# Antibody replacements at the RecR Toprim domain

The target was the Toprim domain of RecR, a recombination protein from *Rickettsia conorii*.

Target sequence: SIIAIVETVAELWAMERSGNFKGLYHVLGHNLSATSRQNPSILRLPELLTRCFAENIKEVIIATNSTLEGQTTAYFITEYLKEHPAKISRLASGIP

Starting antibody Fv: VH: QVQLQESGPGLVKPSQTLSLTCSFSGFSSSDKFYLFGWIRQPSGKGLEWLAYIHDPDMELYNPSLKSRLTISKDTSKNQVSLKITSVTAADTAVYFCARADGVIPEYWGQGTLVTVSS VL: DIQMTQSTSSLSASVGDRVTITCRASQRISDYVAWYQQKPGKAVKLLIYYADNLQSGVPSRFSGSGSGTDYTLTISSLQQEDFATYFCQQQYETPITFGQGTKLEIK

The predicted pose of the binder on its target:
């Protein structure tokens, strides 16, 4: 299974409308600028990690925005998931 | 509590390399989403961002200065360092160390003045 | 590079006044704006992040607003301790850039 990480529900719907992705979604709901001291639970990363094991996820696609915030978020998510065996990839330009 | 303290040479001659060190303390070892960085302010002028670092795989530089800058972090010494090569009078400024939660520089040191003069 | 322009370099006001400081970005920056207070001899202080969120420990008389390219910092009732230099900063993309600052002087 494949899971895509998006920042908002609106971005989930944009990706669904494209019809190009058939996997699961993880919606962050916040960005790093909105978190009150970089608590991974605000971005629901412990939930993501649990789901990756439970669903036997083989690939995680990080589709955060191309802004500095989105690129930095992608870097930190990759570090958070470093010990999980799934392949981690990044969309070239994120979701518009 | 949270502390950032810059240390620098005070005076550097043109064409030499400027080396700065920032000692930090009071941050949780469990923090994950941070960047350390350097920002400078020439006398009577605005602030100029120089670089951010998390680890060697995550170094960001101001493109206008990238060829002259090297940022590094020594976690064992709780230090972040910056080198600027081939300095000129234009590099005279107060240099601030900062830590960003995410990308926003929330914690700043008080700054250290570096003067480039013959 | 995104330029952040604060058109007013110095502003005079009295204690109790409502003060507005403006900042214009050279392109749309999706609210990725922070505001800072700089006082002589003190560490720079973050006031507002993501355009309108008040940083913990900052008095509620400070607020931020704006969208697109135009952003403002407002002090609703100026206090004696509020004279300082205020600057905006974008974190939309690298290089991170700052406005040149607005010095608030109390009459």
């Amino acid at each position: 299974s494949i899971i895509a990480i998006v920042e908002t529900v609106a971005e989930l719907w944009a990706m669904e409308r494209s019809g190009n992705f058939k996997g699961l979604y993880h919606v962050l709901g916040h960005n790093l600028s909105a978190t009150s001291r970089q608590n991974p639970s605000i971005l629901r990363l412990p939930e993501l990690l649990t789901r990756c094991f439970a669903e036997n996820i083989k690939e995680v696609i990080i589709a955060t925005n191309s802004t500095l915030e989105g690129q930095t978020t992608a870097y930190f998510i990759t570090e958070y998931l470093k010990e999980h065996p799934a392949k981690i990839s990044r969309l070239a330009s994120g979701i518009p | 509590q949270v502390q950032l303290q810059e240390s620098g040479p005070g005076l550097v001659k043109p064409s030499q390399t400027l080396s700065l060190t920032c000692s930090f303390s009071g941050f949780s070892s469990s923090d994950k989403f941070y960047l350390f960085g350097w920002i400078r302010q020439p006398s009577g002028k605005g602030l100029e961002w120089l670089a951010y670092i998390h680890d060697p795989d995550m170094e960001l530089y101001n493109p206008s200065l990238k060829s002259r800058l090297t940022i590094s972090k020594d976690t064992s010494k709780n230090q972040v360092s910056l080198k600027i090569t081939s300095v000129t009078a234009a590099d005279t400024a107060v240099y601030f160390c900062a830590r960003a939660d995410g990308v926003i520089p929330e914690y700043w040191g008080q700054g250290t003045l570096v003067t480039v003069s013959s | 590079d995104i330029q952040m322009t604060q058109s007013t370099s110095s502003l005079s006001a009295s204690v109790g006044d409502r003060v507005t400081i403006t900042c214009r970005a050279s392109q749309r920056i999706s609210d990725y704006v922070a505001w800072y207070q700089q006082k002589p001899g003190k560490a720079v202080k973050l006031l507002i992040y993501y355009a309108d969120n008040l940083q913990s420990g900052v008095p509620s008389r400070f607020s931020g607003s704006g969208s697109g390219t135009d952003y403002t910092l407002t002090i609703s009732s100026l206090q004696q301790e509020d004279f300082a230099t205020y600057f905006c900063q974008q974190q939309y993309e690298t290089p991170i850039t700052f406005g040149q600052g607005t010095k608030l002087e109390i009459k």

The site combined a largely hydrophobic helical face (Leu68, Thr72, Tyr75 and Phe76) with neighbouring Pro40, Leu45 and positively charged Arg37. Antibody residues are marked HC (heavy chain) or LC (light chain) and numbered sequentially along each chain; unmarked residues are the target's. All structures and outcomes here were model predictions, unverified by experiment.

Each mutant was made from, and compared with, the current lead, initially the starting antibody.

## Glutamate in place of HC Phe33

This replacement gave what was predicted to be a far poorer binder. In CDR-H1, the phenylalanine had rested against Leu32, Gln38, Pro40, Leu45 and Phe76. The mutant could not be placed reliably, perhaps because a carboxylate was costly to bury in that mostly nonpolar patch. It was dropped.

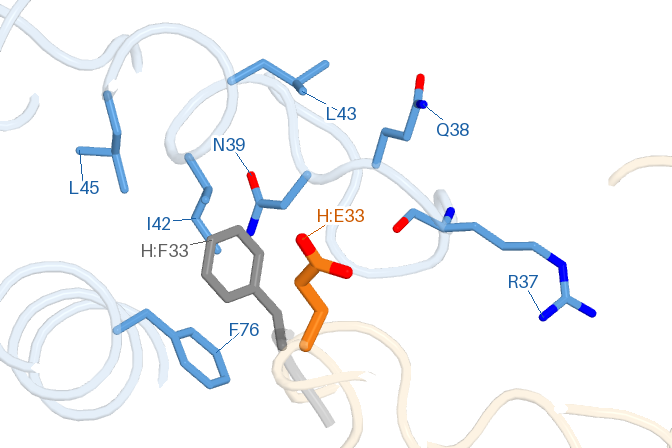
Glutamate (orange) in place of HC Phe33 (gray), with target residues in blue, including Gln38, Leu45 and Phe76. Each close-up shows one of several predicted models, with close polar atoms joined by dashes; the text follows the consensus of the predictions, so the two can differ.

## Histidine, methionine, aspartate and glutamate in place of HC Asp101, HC Val103, HC Glu106 and HC Tyr107

Under these CDR-H3 replacements, the modelled interface became far weaker. Previously, HC Asp101 had touched Gln38, HC Val103 had met Leu68, Glu69 and Thr72, and HC Glu106 had formed a salt bridge with Arg37; HC Tyr107 had no consistent partner. No dependable arrangement emerged to explain the loss, and the set was discarded.

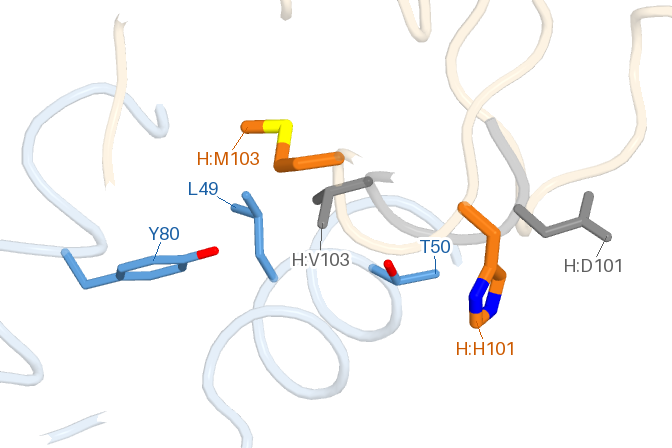
Methionine and histidine in place of HC Val103 and HC Asp101, with the old binder overlaid on the new pose and Leu49, Thr50 and Tyr80 drawn.

## Tyrosine in place of LC Glu93

This mutant was expected to bind more strongly and became the current lead. The CDR-L3 glutamate had only grazed Leu68, whereas tyrosine lay against Thr67, which LC Tyr32 ceased to touch. An aromatic ring probably covered the threonine's methyl group better than a charged side chain could.

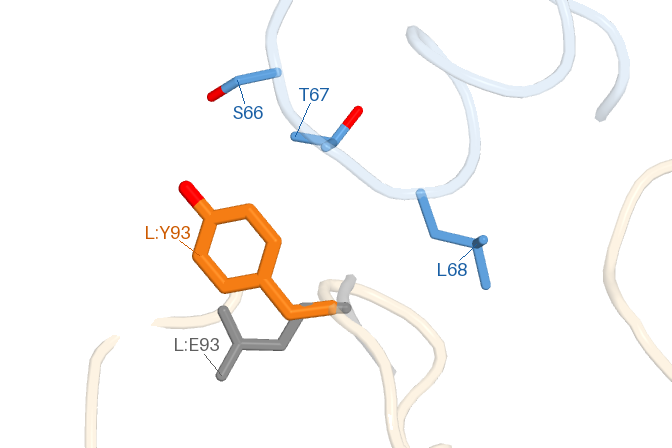
Tyrosine in place of LC Glu93, with Ser66, Thr67 and Leu68.

## Asparagine in place of HC Asp55

After this replacement, predicted affinity fell. The CDR-H2 aspartate had hydrogen-bonded to Tyr75, despite lying near the similarly charged Glu79. Asparagine removed that repulsion but scarcely reached Tyr75, and the antibody shifted, separating HC His54 from Phe76. Neighbouring residues picked up contacts with Tyr75, apparently without making up for the original bond. Aspartate stayed.

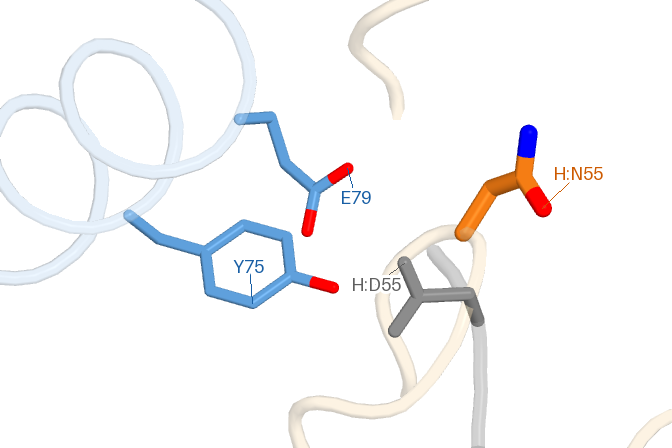
Asparagine in place of HC Asp55, with Tyr75 and Glu79.

## Phenylalanine in place of HC Met58

This replacement gave a slightly better predicted binder and was carried forward. Both CDR-H2 side chains lay against Thr72 and Tyr75, so the rigid ring may simply have fitted that surface more snugly than flexible methionine. HC Phe33 also gained contact with Arg37.

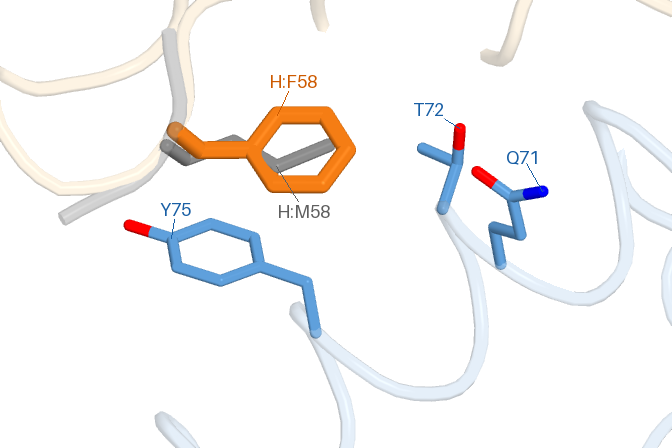
Phenylalanine in place of HC Met58, with Gln71, Thr72 and Tyr75.

## Tyrosine, glutamate, serine and tyrosine in place of HC Phe33, HC Asp101, LC Tyr32 and LC Gln91

Under these replacements, the computed interface became neither stronger nor weaker, and the current lead stood. The antibody shifted: HC Tyr33 kept Pro40 and Phe76 but exchanged its other partners for Tyr80, while HC Glu101 touched Arg37 without the former hydrogen bonds to Arg37 and Gln38. LC Ser32 largely lost Glu69, but LC Tyr91 reached it and hydrogen-bonded to Ser33. Gains and losses plausibly cancelled.

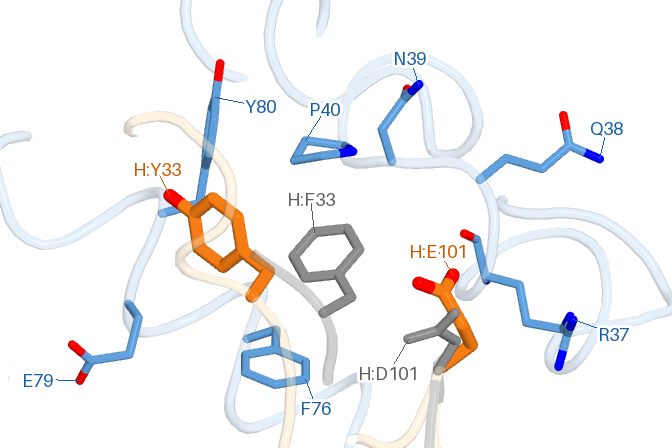
Tyrosine and glutamate in place of HC Phe33 and HC Asp101, with Arg37, Pro40, Phe76 and Tyr80.

## Arginine in place of HC Asp57

This mutant was expected to bind about as strongly and was not kept. The CDR-H2 aspartate had no regular partner; arginine formed a salt bridge with Glu79 but approached positively charged Lys82. That repulsion, and the hydrogen bonds lost by HC Asp101, may have offset the bridge.

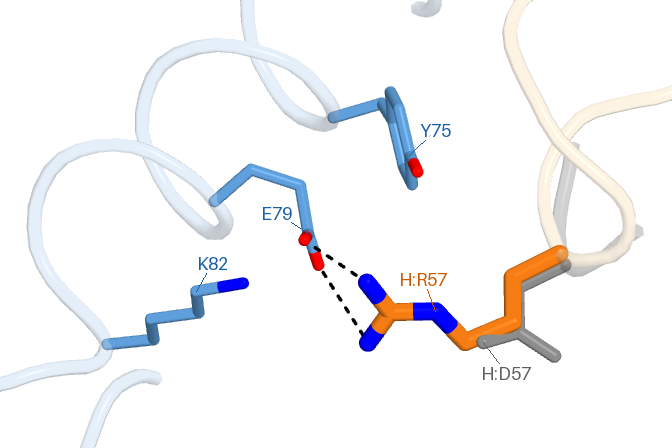
Arginine in place of HC Asp57, with Tyr75, Glu79 and Lys82.

## Histidine in place of HC Asp31

After this replacement, predicted affinity roughly matched the current lead's. The CDR-H1 aspartate had touched Gln38; histidine instead met Ser36 and Pro40, hydrogen-bonding to the Ser36 backbone. Meanwhile HC Asp101 lost its bond to Gln38, suggesting an exchange of comparable contacts. Aspartate was retained.

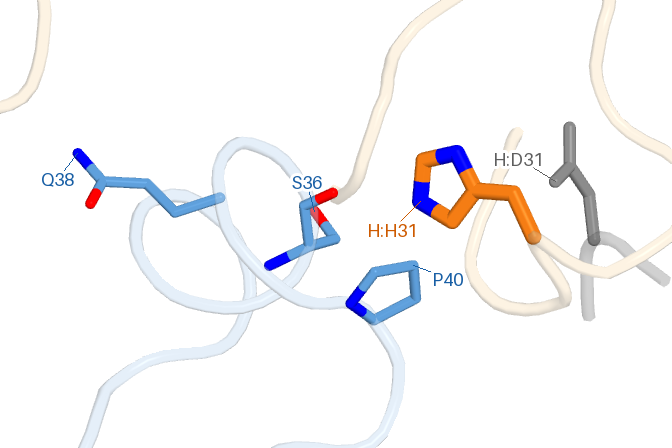
Histidine in place of HC Asp31, with Ser36, Gln38 and Pro40.

## Tyrosine, arginine, phenylalanine and glutamate in place of HC Phe33, HC Asp57, HC Gly102 and LC Gln55

Together these gave a slightly better predicted binder, which became the current lead. Where glycine had made little contact, HC Phe102 in CDR-H3 spanned Ser36, Glu69, Thr73 and Phe76. HC Tyr33 nestled among Pro40, Leu43, Leu45 and Phe76. Salt bridges joined HC Arg57 to Glu79, and LC Glu55 in CDR-L2 to Arg37. Fuller packing and complementary charges probably helped, although no single replacement could be credited.

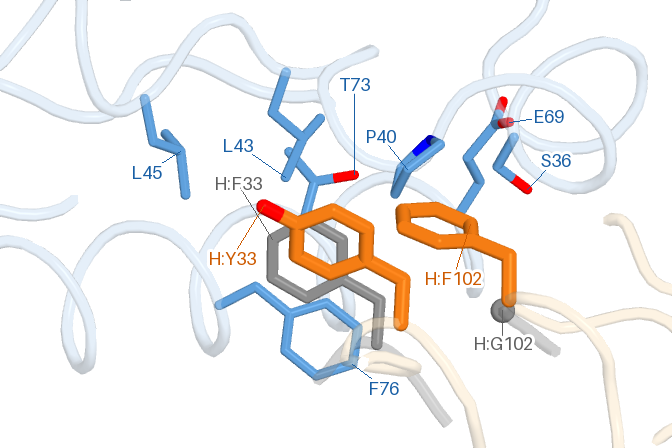
Tyrosine and phenylalanine in place of HC Phe33 and HC Gly102, with Pro40, Leu43, Leu45, Thr73 and Phe76.

## Aspartate, alanine, phenylalanine and glutamate in place of HC Arg57, HC Glu106, LC Gln91 and LC Tyr93

With these replacements, the modelled association seemed to hold, and the current lead stayed. HC Asp57 and HC Ala106 gave up salt bridges to Glu79 and Arg37, and LC Glu93 lost Ser66 and Thr67. A new contact between LC Phe91 and Ser33 may have compensated, but the contacts did not fully explain this tolerance.

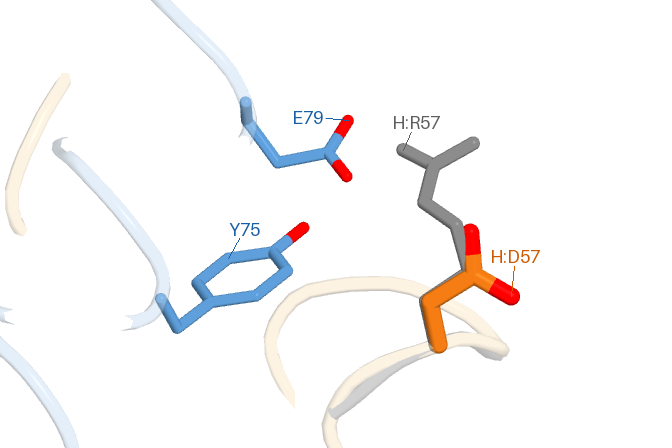
Aspartate in place of HC Arg57, with Tyr75 and Glu79.

## Valine, tryptophan, glutamate and tyrosine in place of HC Tyr33, HC Asp55, HC Asp101 and HC Phe102

Under these replacements, the predicted interface weakened. The small HC Val33 kept only Phe76, HC Trp55 held Tyr75 through a backbone hydrogen bond instead, and HC Arg57 lost its salt bridge. HC Glu101 preserved the bridge to Arg37, while HC Tyr102 broadened its contacts and hydrogen-bonded to Thr73. The losses presumably outweighed those gains, and the mutant was set aside.

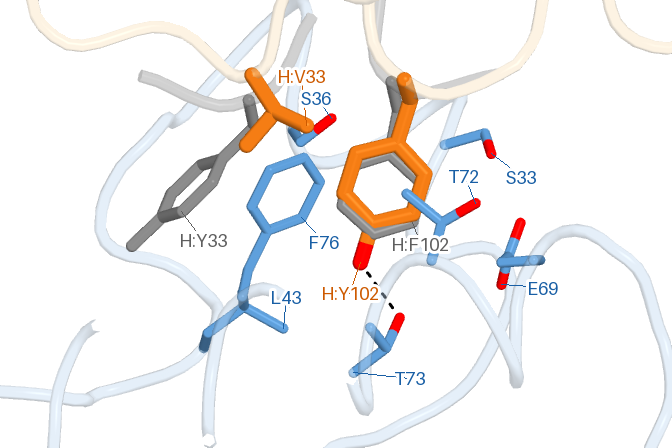
Tyrosine and valine in place of HC Phe102 and HC Tyr33, with Ser33, Leu43, Thr73 and Phe76.

## Serine, valine, serine and leucine in place of LC Tyr32, LC Tyr49, LC Tyr92 and LC Tyr93

This mutant was expected to bind less strongly and was dropped. LC Ser32 lost the hydrogen bond to Glu69, and LC Val49, in the framework, kept Arg37 but lost Ala34. LC Ser92 retained the backbone bond to Leu68 without covering Thr67, while LC Leu93 touched Thr67 but not Ser66. Collectively, the smaller side chains seemed to lack the tyrosines' reach.

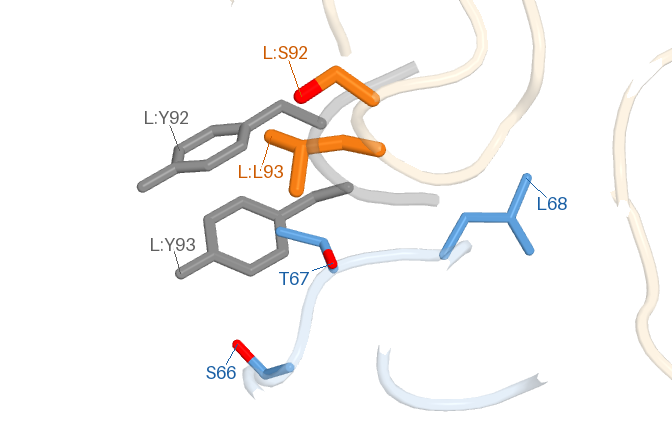
Leucine and serine in place of LC Tyr93 and LC Tyr92, with Ser66, Thr67 and Leu68.

## Methionine in place of HC Val103

After this replacement, predicted affinity fell sharply. Valine had sat against Leu68 and Thr72; methionine kept Leu68 but traded Thr72 for Glu69. Elsewhere, HC Tyr33 lost Leu43, and LC Tyr49 and LC Tyr50 lost Ala34. The longer side chain probably fitted poorly in a space suited to compact, branched valine, disturbing the wider interface. Valine stayed.

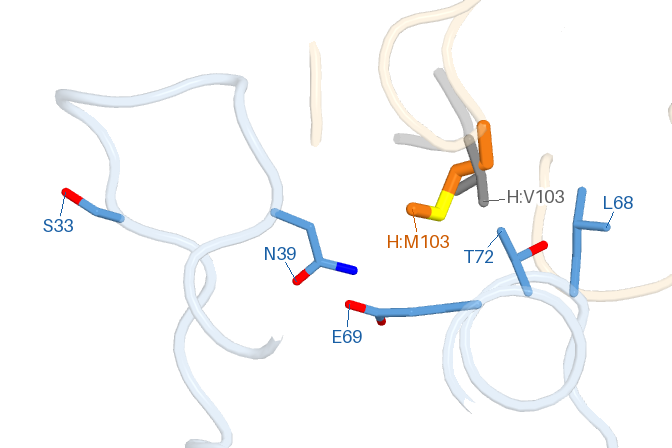
Methionine in place of HC Val103, with Leu68, Glu69 and Thr72.

## Tyrosine, serine, serine and phenylalanine in place of HC Lys32, HC Phe58, HC Asp101 and LC Tyr49

With these replacements, the modelled association seemed to deteriorate, and none was kept. HC Tyr32 gained Pro40, Leu45 and Tyr80, and LC Phe49 preserved Ala34 and Arg37. However, HC Ser58 lost Gln71 and Thr72, and HC Ser101 exchanged the Arg37 salt bridge for a hydrogen bond to its backbone. CDR-H2 also lost its hydrogen bond to Tyr75 and bridge to Glu79, suggesting a loosened grip on the helix.

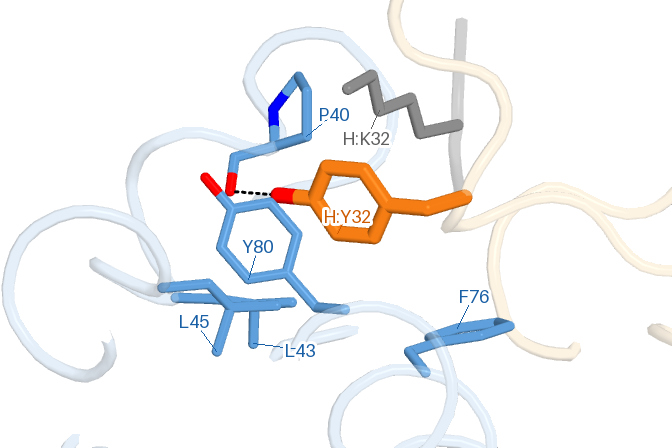
Tyrosine in place of HC Lys32, with Pro40, Leu45, Phe76 and Tyr80.

## The resulting design and the target's preferences

The best design overall carried HC Tyr33, HC Arg57, HC Phe58, HC Phe102, LC Glu55 and LC Tyr93. It was predicted to bind far better than the start, with moderate confidence in the modelled interface.

Its sequence: VH: QVQLQESGPGLVKPSQTLSLTCSFSGFSSSDKYYLFGWIRQPSGKGLEWLAYIHDPRFELYNPSLKSRLTISKDTSKNQVSLKITSVTAADTAVYFCARADFVIPEYWGQGTLVTVSS VL: DIQMTQSTSSLSASVGDRVTITCRASQRISDYVAWYQQKPGKAVKLLIYYADNLESGVPSRFSGSGSGTDYTLTISSLQQEDFATYFCQQQYYTPITFGQGTKLEIK

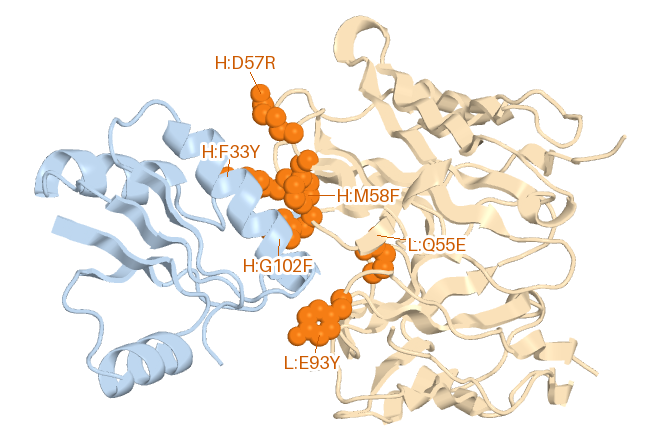
The whole final complex, with the target pale blue, the antibody pale orange and side chains differing from the start as orange spheres.

The predictions favored an aromatic ring at HC position 33 against Pro40, Leu45 and Phe76, compact HC Val103 against Leu68 and Thr72, and HC Asp55 hydrogen-bonded to Tyr75. They also favored LC Tyr93 beside Thr67 and, slightly, HC Phe58 over Thr72 and Tyr75. Support for HC Phe102 and for acidic side chains around Arg37 came only from combined replacements, and adding a salt bridge to Glu79 brought no clear gain alone.

They disfavored glutamate at HC position 33, methionine at HC position 103, asparagine at HC position 55, and stripping several contacting LC tyrosines at once.